The target is an Nmd3 N-terminal domain-containing protein from Thermoproteota. Its site combines helices, strands and loops, with a hydrophobic patch bordered by acidic side chains and exposed backbone.

Target sequence: MPPLCLECFIETTRLLCVPDRLDFDYCKYCGSMRLGHRWVEGGELAEASGRYLRLYLEQRVAPCVNVVEGYRLVSLAPLTEPSWRTIYSVVYEVELRGVDEPVKQEYRVEVRARPTICPMCKDARGGDYNVLLQLRGAEPSELARALEGLFNRSSQVVGSLVDVVELRNGVDLLLLDRGSASKILRELRKKYRLSVRVTGEDVGTTSTGRLRRRLVISARIRGRR

Starting design, an 83-residue helical minibinder: SLLALRHLVRFWRAGSISLEAVQGVFADEEFHRGIAEARSVEEAERAIRRALERHQHDGRRVPDPHIRHMARALLRRAEADRQ

Predicted complex (target, then binder):
């Protein structure tokens, strides 16, 4: 049988194990992308897609045939408009045993970004909290000044904050624990007379399926002390 | 503003900064002035990055998309306050 010509070999044989398709998780809210168990910077979608592919190739590419002695990435470019699905042209220069000059081989890789919500954005949009503290009767800036001393000295109170919602005549503070809410109210009572109402509510289930309850504390400033 | 505290706490919960850094940046008057005076997202980002550099000492960093998200929110608030 005649030997396979070099050109025929290159046309019919994948020299490097470059996948045809890759999927990665991309946060559509902040542009982070998932690498293993961590979320790292991805940038805009077009940047994230190409960055993910480059990191993958740097870590995972290997020879698929034993005659490969070396290889080098020469180009990586999108063939389609970068989007949730982008096709890339990946060109390697490959050194083969018994061949004096490196050969080039192009691989086409479909990279698909799976839209998701990173843990930080997930916390921001529907974070777990146990206490809703509704502060009313002052502008957010006045409440911030009244509470800044407490926030500066109490890591417990700051560590309990899940979210802050500023309103025209108040602030909502989403907190992990009742003790932190009590400390906030005690701080405000240094400057203000408050009327306070406490209720409880059932608000769904936890990630483990347990019924979730939240304490709702409504505090209104009635005047200065 | 308490909006800044919101974002700083989220950075801490994501593991990007220490709780000490949250409190340090929130108490930092230069940070708050920089945000209040910011006229672009890039200026707000610089104010955030400088404050994090002053208070974050353990080598962890906040990802750039999270800084930009915070910068957009704080700039919008600062612009509304100037109206």

Initially, binder helix 1 lies along target Leu161 to Val164, helix 2 meets target Phe151 and Val158, and helix 5 reaches target Met120 and Glu166. All structures and outcomes here are computational estimates, and none has been measured. Each step makes replacements in the working design, the best binder so far, and is judged against it.

The first step, Leu5Arg + Phe11Tyr + Arg13Trp, is predicted to impair binding severely. No reliable pose emerges, so only the old contacts offer clues. Leu5 lay against target Phe151 and Leu161, an awkward setting for a charge. Phe11 touched target Met120, and Arg13 hydrogen-bonded to target backbone, which rigid tryptophan may struggle to reach.

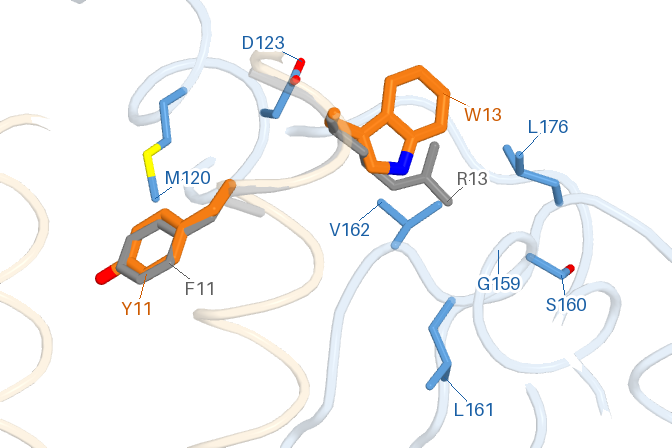
Arg13Trp and Phe11Tyr are overlaid on the earlier pose near target Met120 and Gly159, with old side chains gray, new ones orange and target residues blue. Each close-up shows one of several predicted models, with close polar atoms joined by dashes; the description keeps to bonds found in a majority of the models.

Arg10His + Trp12Tyr + Ala14Arg is expected to enhance affinity greatly, and it becomes the working design. His10 still rests on target Ala124 and trades a salt bridge to target Asp163 for a hydrogen bond. Tyr12 and Arg14 only graze the target. Elsewhere, binder Val9 gains target Val162, and binder Val22 and Gln23 gain target Val158, while some other contacts disappear. Compact histidine may let the helices settle better, though no replacement can be credited alone.

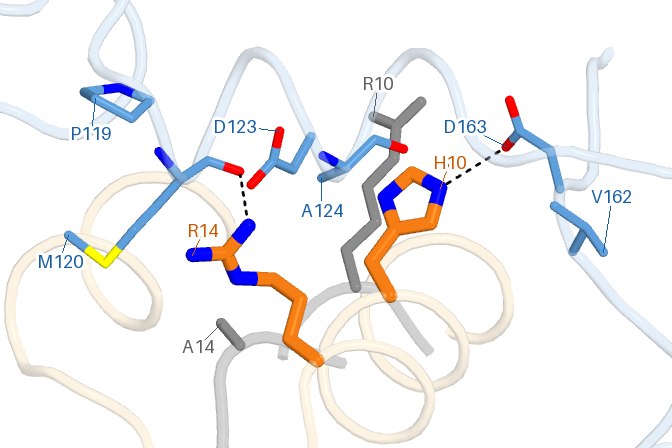
Arg10His and Ala14Arg appear beside target Met120, Ala124 and Asp163.

With Leu2Ile + Arg68Ala + Arg72His, the design is less likely to bind. Ile2 keeps target Ala144, Val164 and Glu166 but loses Val171, perhaps because isoleucine branches closer to the backbone. His72 picks up target Glu41, while position 68 has no lasting contact either way.

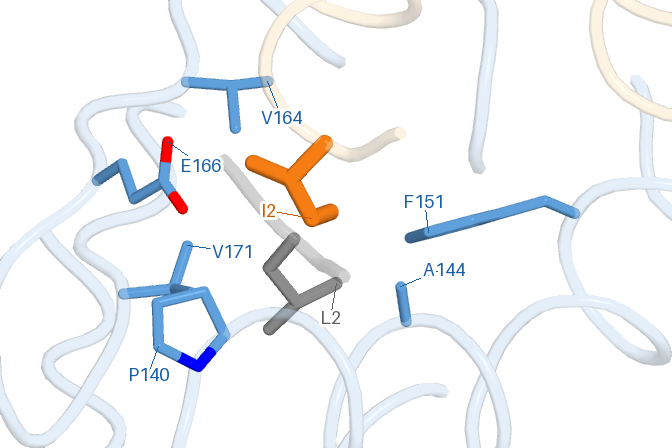
Leu2Ile is shown among target Ala144, Val164 and Val171.

Tyr12Phe + Arg13Leu + Arg14Leu is expected to reduce affinity sharply. Leu13 touches target Ala124 and Val162, but its side chain cannot supply arginine's hydrogen bond to the backbone of target Gly159. Positions 12 and 14 lose their faint contacts and the binder shifts, suggesting that the bond helps hold helix 1 in place.

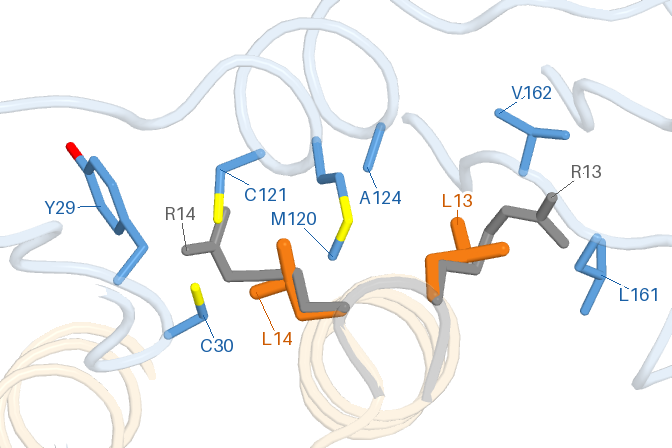
Arg13Leu and Arg14Leu are overlaid on the new pose near target Ala124 and Val162.

Val22Leu + Phe26His + Pro63Ser is predicted to improve binding, and all three replacements join the working design. Leu22 keeps the contact with target Val158, where its longer hydrophobic chain may fit better. Phe26 leaned on target Glu148 and Phe151, whereas His26 just brushes target Phe151 and Asn152. Loop position 63 makes no stable contact before or after. These contacts do not clearly explain the gain.

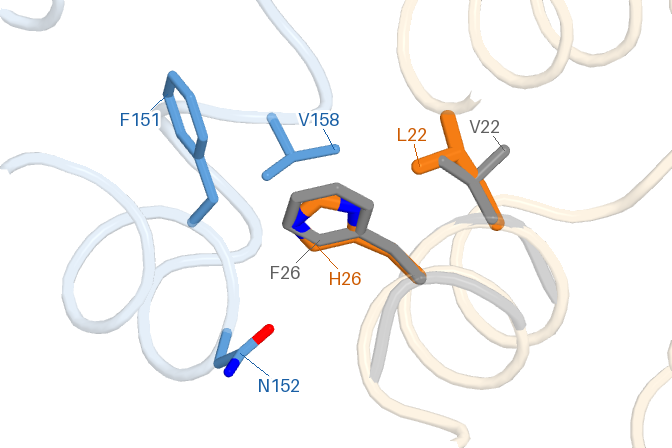
Phe26His and Val22Leu are overlaid on the new pose beside target Phe151, Asn152 and Val158.

The model finds Arg6Met + Leu19Glu + Leu22Met far less likely to bind and cannot place it confidently. Methionine cannot reproduce the salt bridge from Arg6 to target Asp163 or its side-chain hydrogen bonding. Glu19 brings charge to where Leu19 covered target Val158 and Gly159. Both look more disruptive than Met22, which stays hydrophobic.

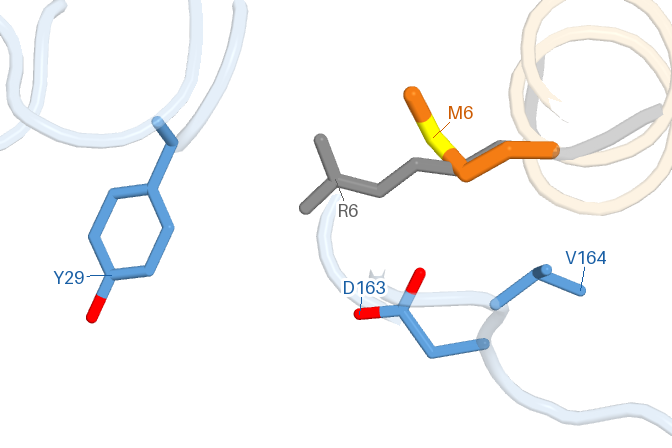
Arg6Met is drawn on the earlier pose with target Asp163 and Val164.

For Leu2Val + Leu5Lys + Gln23Asn, affinity is expected to fall steeply, and the pose is uncertain. Lysine introduces charge where Leu5 met target Phe151 and Val164. The other replacements shorten side chains, possibly leaving Val2 short of its hydrophobic partners and Asn23 short of the target Phe151 backbone, to which Gln23 hydrogen-bonded.

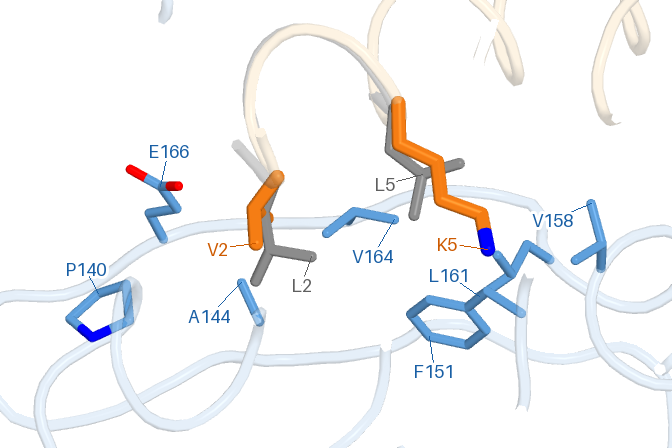
Leu2Val and Leu5Lys are placed on the earlier pose near target Ala144, Phe151 and Val164.

His10Arg + Gln23Leu + His69Arg is predicted to impair binding greatly. Leu23 retains target Ser155 and Val158 but forfeits the backbone hydrogen bond. In a shifted pose, Arg10 only skims target Asp163, and Arg69 loses target Met120 and scarcely reaches target Cys30. The cost may therefore be spread across three helices.

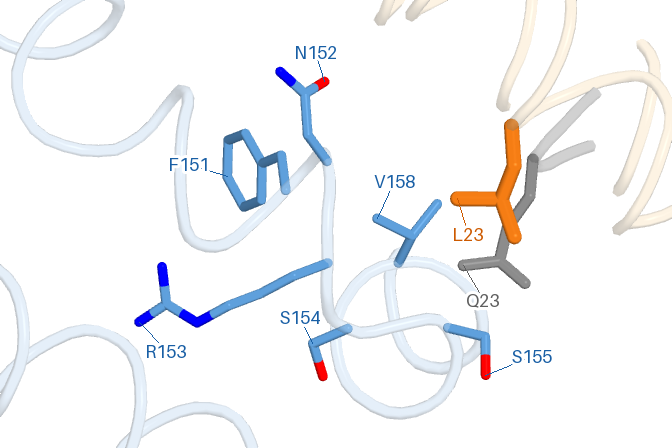
Gln23Leu appears with target Phe151, Ser155 and Val158.

Leu2Phe + His10Arg + Arg77Tyr is expected to reduce affinity. Phe2 adds target Pro140, Leu143 and Phe151 to leucine's contacts, and Arg10 forms a salt bridge with target Asp163. Tyr77, however, gives up the salt bridge to target Glu166. That loss may outweigh the additions, or the larger side chains may fit less comfortably: more contact need not mean a better interface.

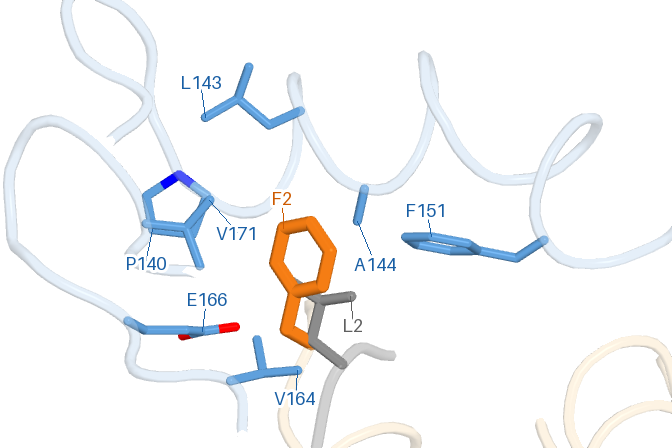
Leu2Phe is shown among target Pro140, Leu143, Phe151 and Val171.

Leu5Glu + Gln23Met + Arg72His leaves the design much less likely to bind, with no dependable pose. Burying glutamate against target Phe151 and Val164 would cost it favorable contact with water, and methionine lacks the amide that Gln23 offered the target backbone. Arg72 had only a glancing contact with target Glu41.

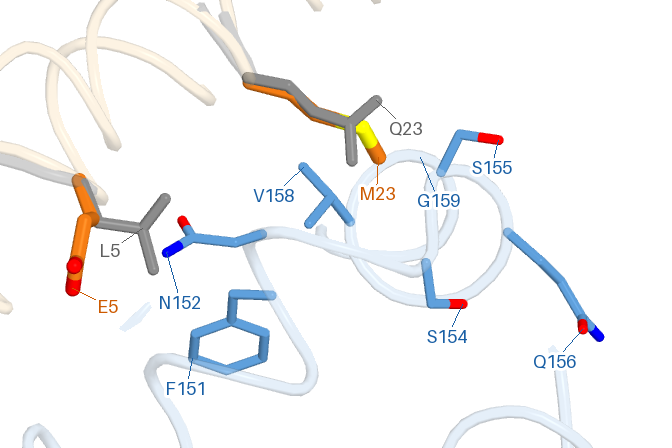
Gln23Met and Leu5Glu are overlaid on the earlier pose near target Phe151, Ser155 and Val158.

Arg13Ile + Ala27Gln + His69Tyr is predicted to impair binding severely. The binder moves, with Tyr69 leaving target Met120 and hydrogen-bonding to target Tyr26 and Lys28. Gln27 adds a bond to the backbone of target Asn152. Ile13 keeps target Val162 but loses the bond to target Gly159, and the new contacts apparently cannot repay what is lost.

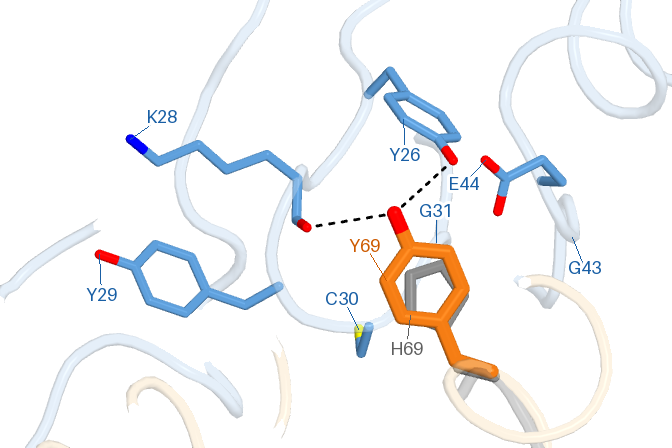
His69Tyr is overlaid on the new pose beside target Tyr26, Lys28 and Cys30.

With Leu2Phe + Leu19Glu + Arg72Tyr, a large reduction in affinity is expected. Phe2 again widens its contacts, and Tyr72 settles on target Glu41. Glu19 keeps target Ser155 but loses Val158 and Gly159, suggesting that this surface suits a nonpolar partner.

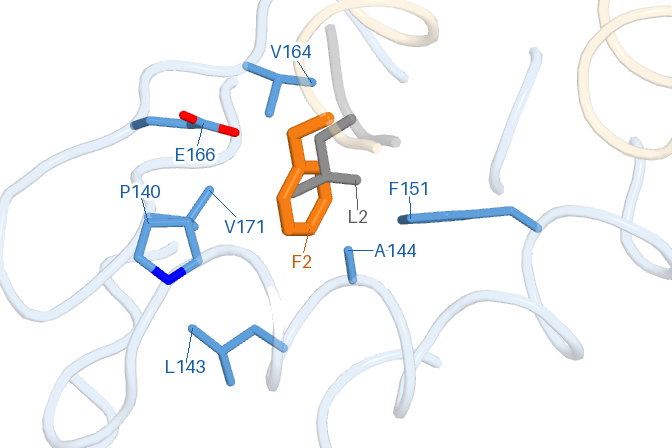
Leu2Phe appears beside target Pro140, Ala144, Phe151 and Val164.

Ala27Leu + His69Arg + Arg76Lys is far less likely to bind, by the model. Leu27 makes fuller contact with target Asn152, but the pose shifts, and neither Arg69 nor Lys76 holds the target. Losing the fit of His69 against target Cys30 and Met120 is a plausible cause, since Arg76 touched only lightly.

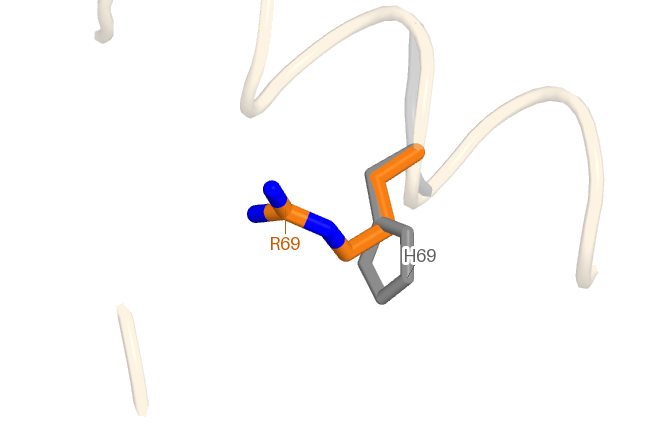
His69Arg is overlaid on the new pose, with no target residue near enough to draw.

Leu3Glu + Leu19Pro + Ala27Leu is expected to reduce affinity greatly, and no convincing complex results. Proline may distort helix 2 where Leu19 met target Val158, while Glu3 could be repelled by target Glu166, which Leu3 grazed. Ala27 had little contact to lose.

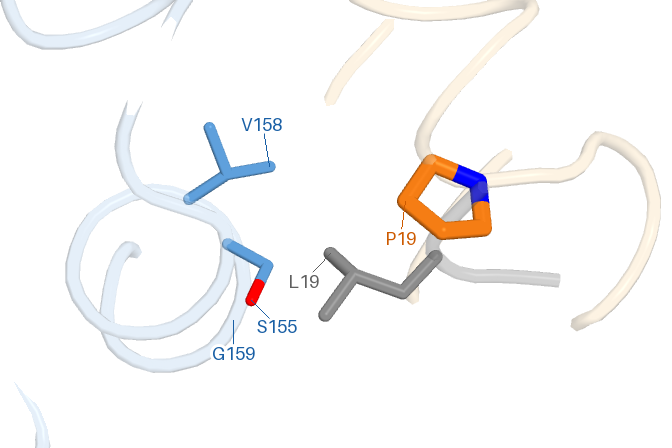
Leu19Pro is drawn on the earlier pose with target Ser155, Val158 and Gly159.

Leu5Phe + Arg6Glu + His69Leu is predicted to impair binding heavily, leaving the pose unresolved. Glu6 reverses the charge facing target Asp163, probably turning attraction into repulsion. Phe5 may be too bulky beside target Phe151 and Val164, and Leu69 lacks the ring that lay on target Cys30 and Met120.

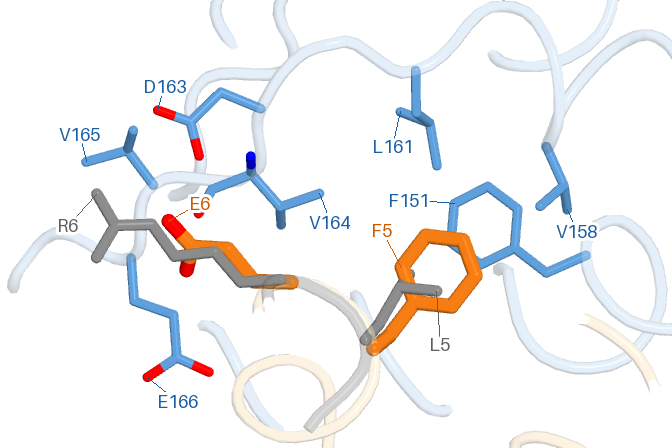
Leu5Phe and Arg6Glu are placed on the earlier pose near target Phe151, Asp163 and Val164.

The best design overall carries Arg10His + Trp12Tyr + Ala14Arg + Val22Leu + Phe26His + Pro63Ser. Its interface is modelled confidently, and it is predicted to bind far better than the starting design.

Final sequence: SLLALRHLVHFYRRGSISLEALQGVHADEEFHRGIAEARSVEEAERAIRRALERHQHDGRRVSDPHIRHMARALLRRAEADRQ

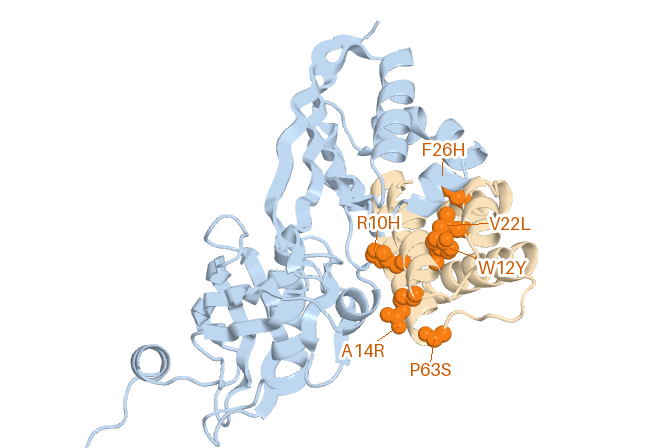
The whole final complex shows the target in pale blue, the binder in pale orange and side chains that differ from the start as orange spheres.

Against this target, the predictions favor medium-sized aliphatic side chains on the hydrophobic patch: binder Leu2 and Leu5 around target Val164, Val9 on target Leu161 and Val162, and Leu19 and Leu22 on target Val158. Around these, they favor binder Arg6 and His10 facing target Asp163, Arg77 facing target Glu166, and the hydrogen-bond donors Arg13 and Gln23 reaching the backbone of target Gly159 and Phe151. Histidine appears to suit binder position 69, against target Cys30 and Met120.

Because replacements come in groups, each preference remains an inference. The predictions argue against charge or extra bulk at binder position 5, glutamate or proline at 19, losing the positive charge at 6, and trading backbone hydrogen bonds for more hydrophobic contact.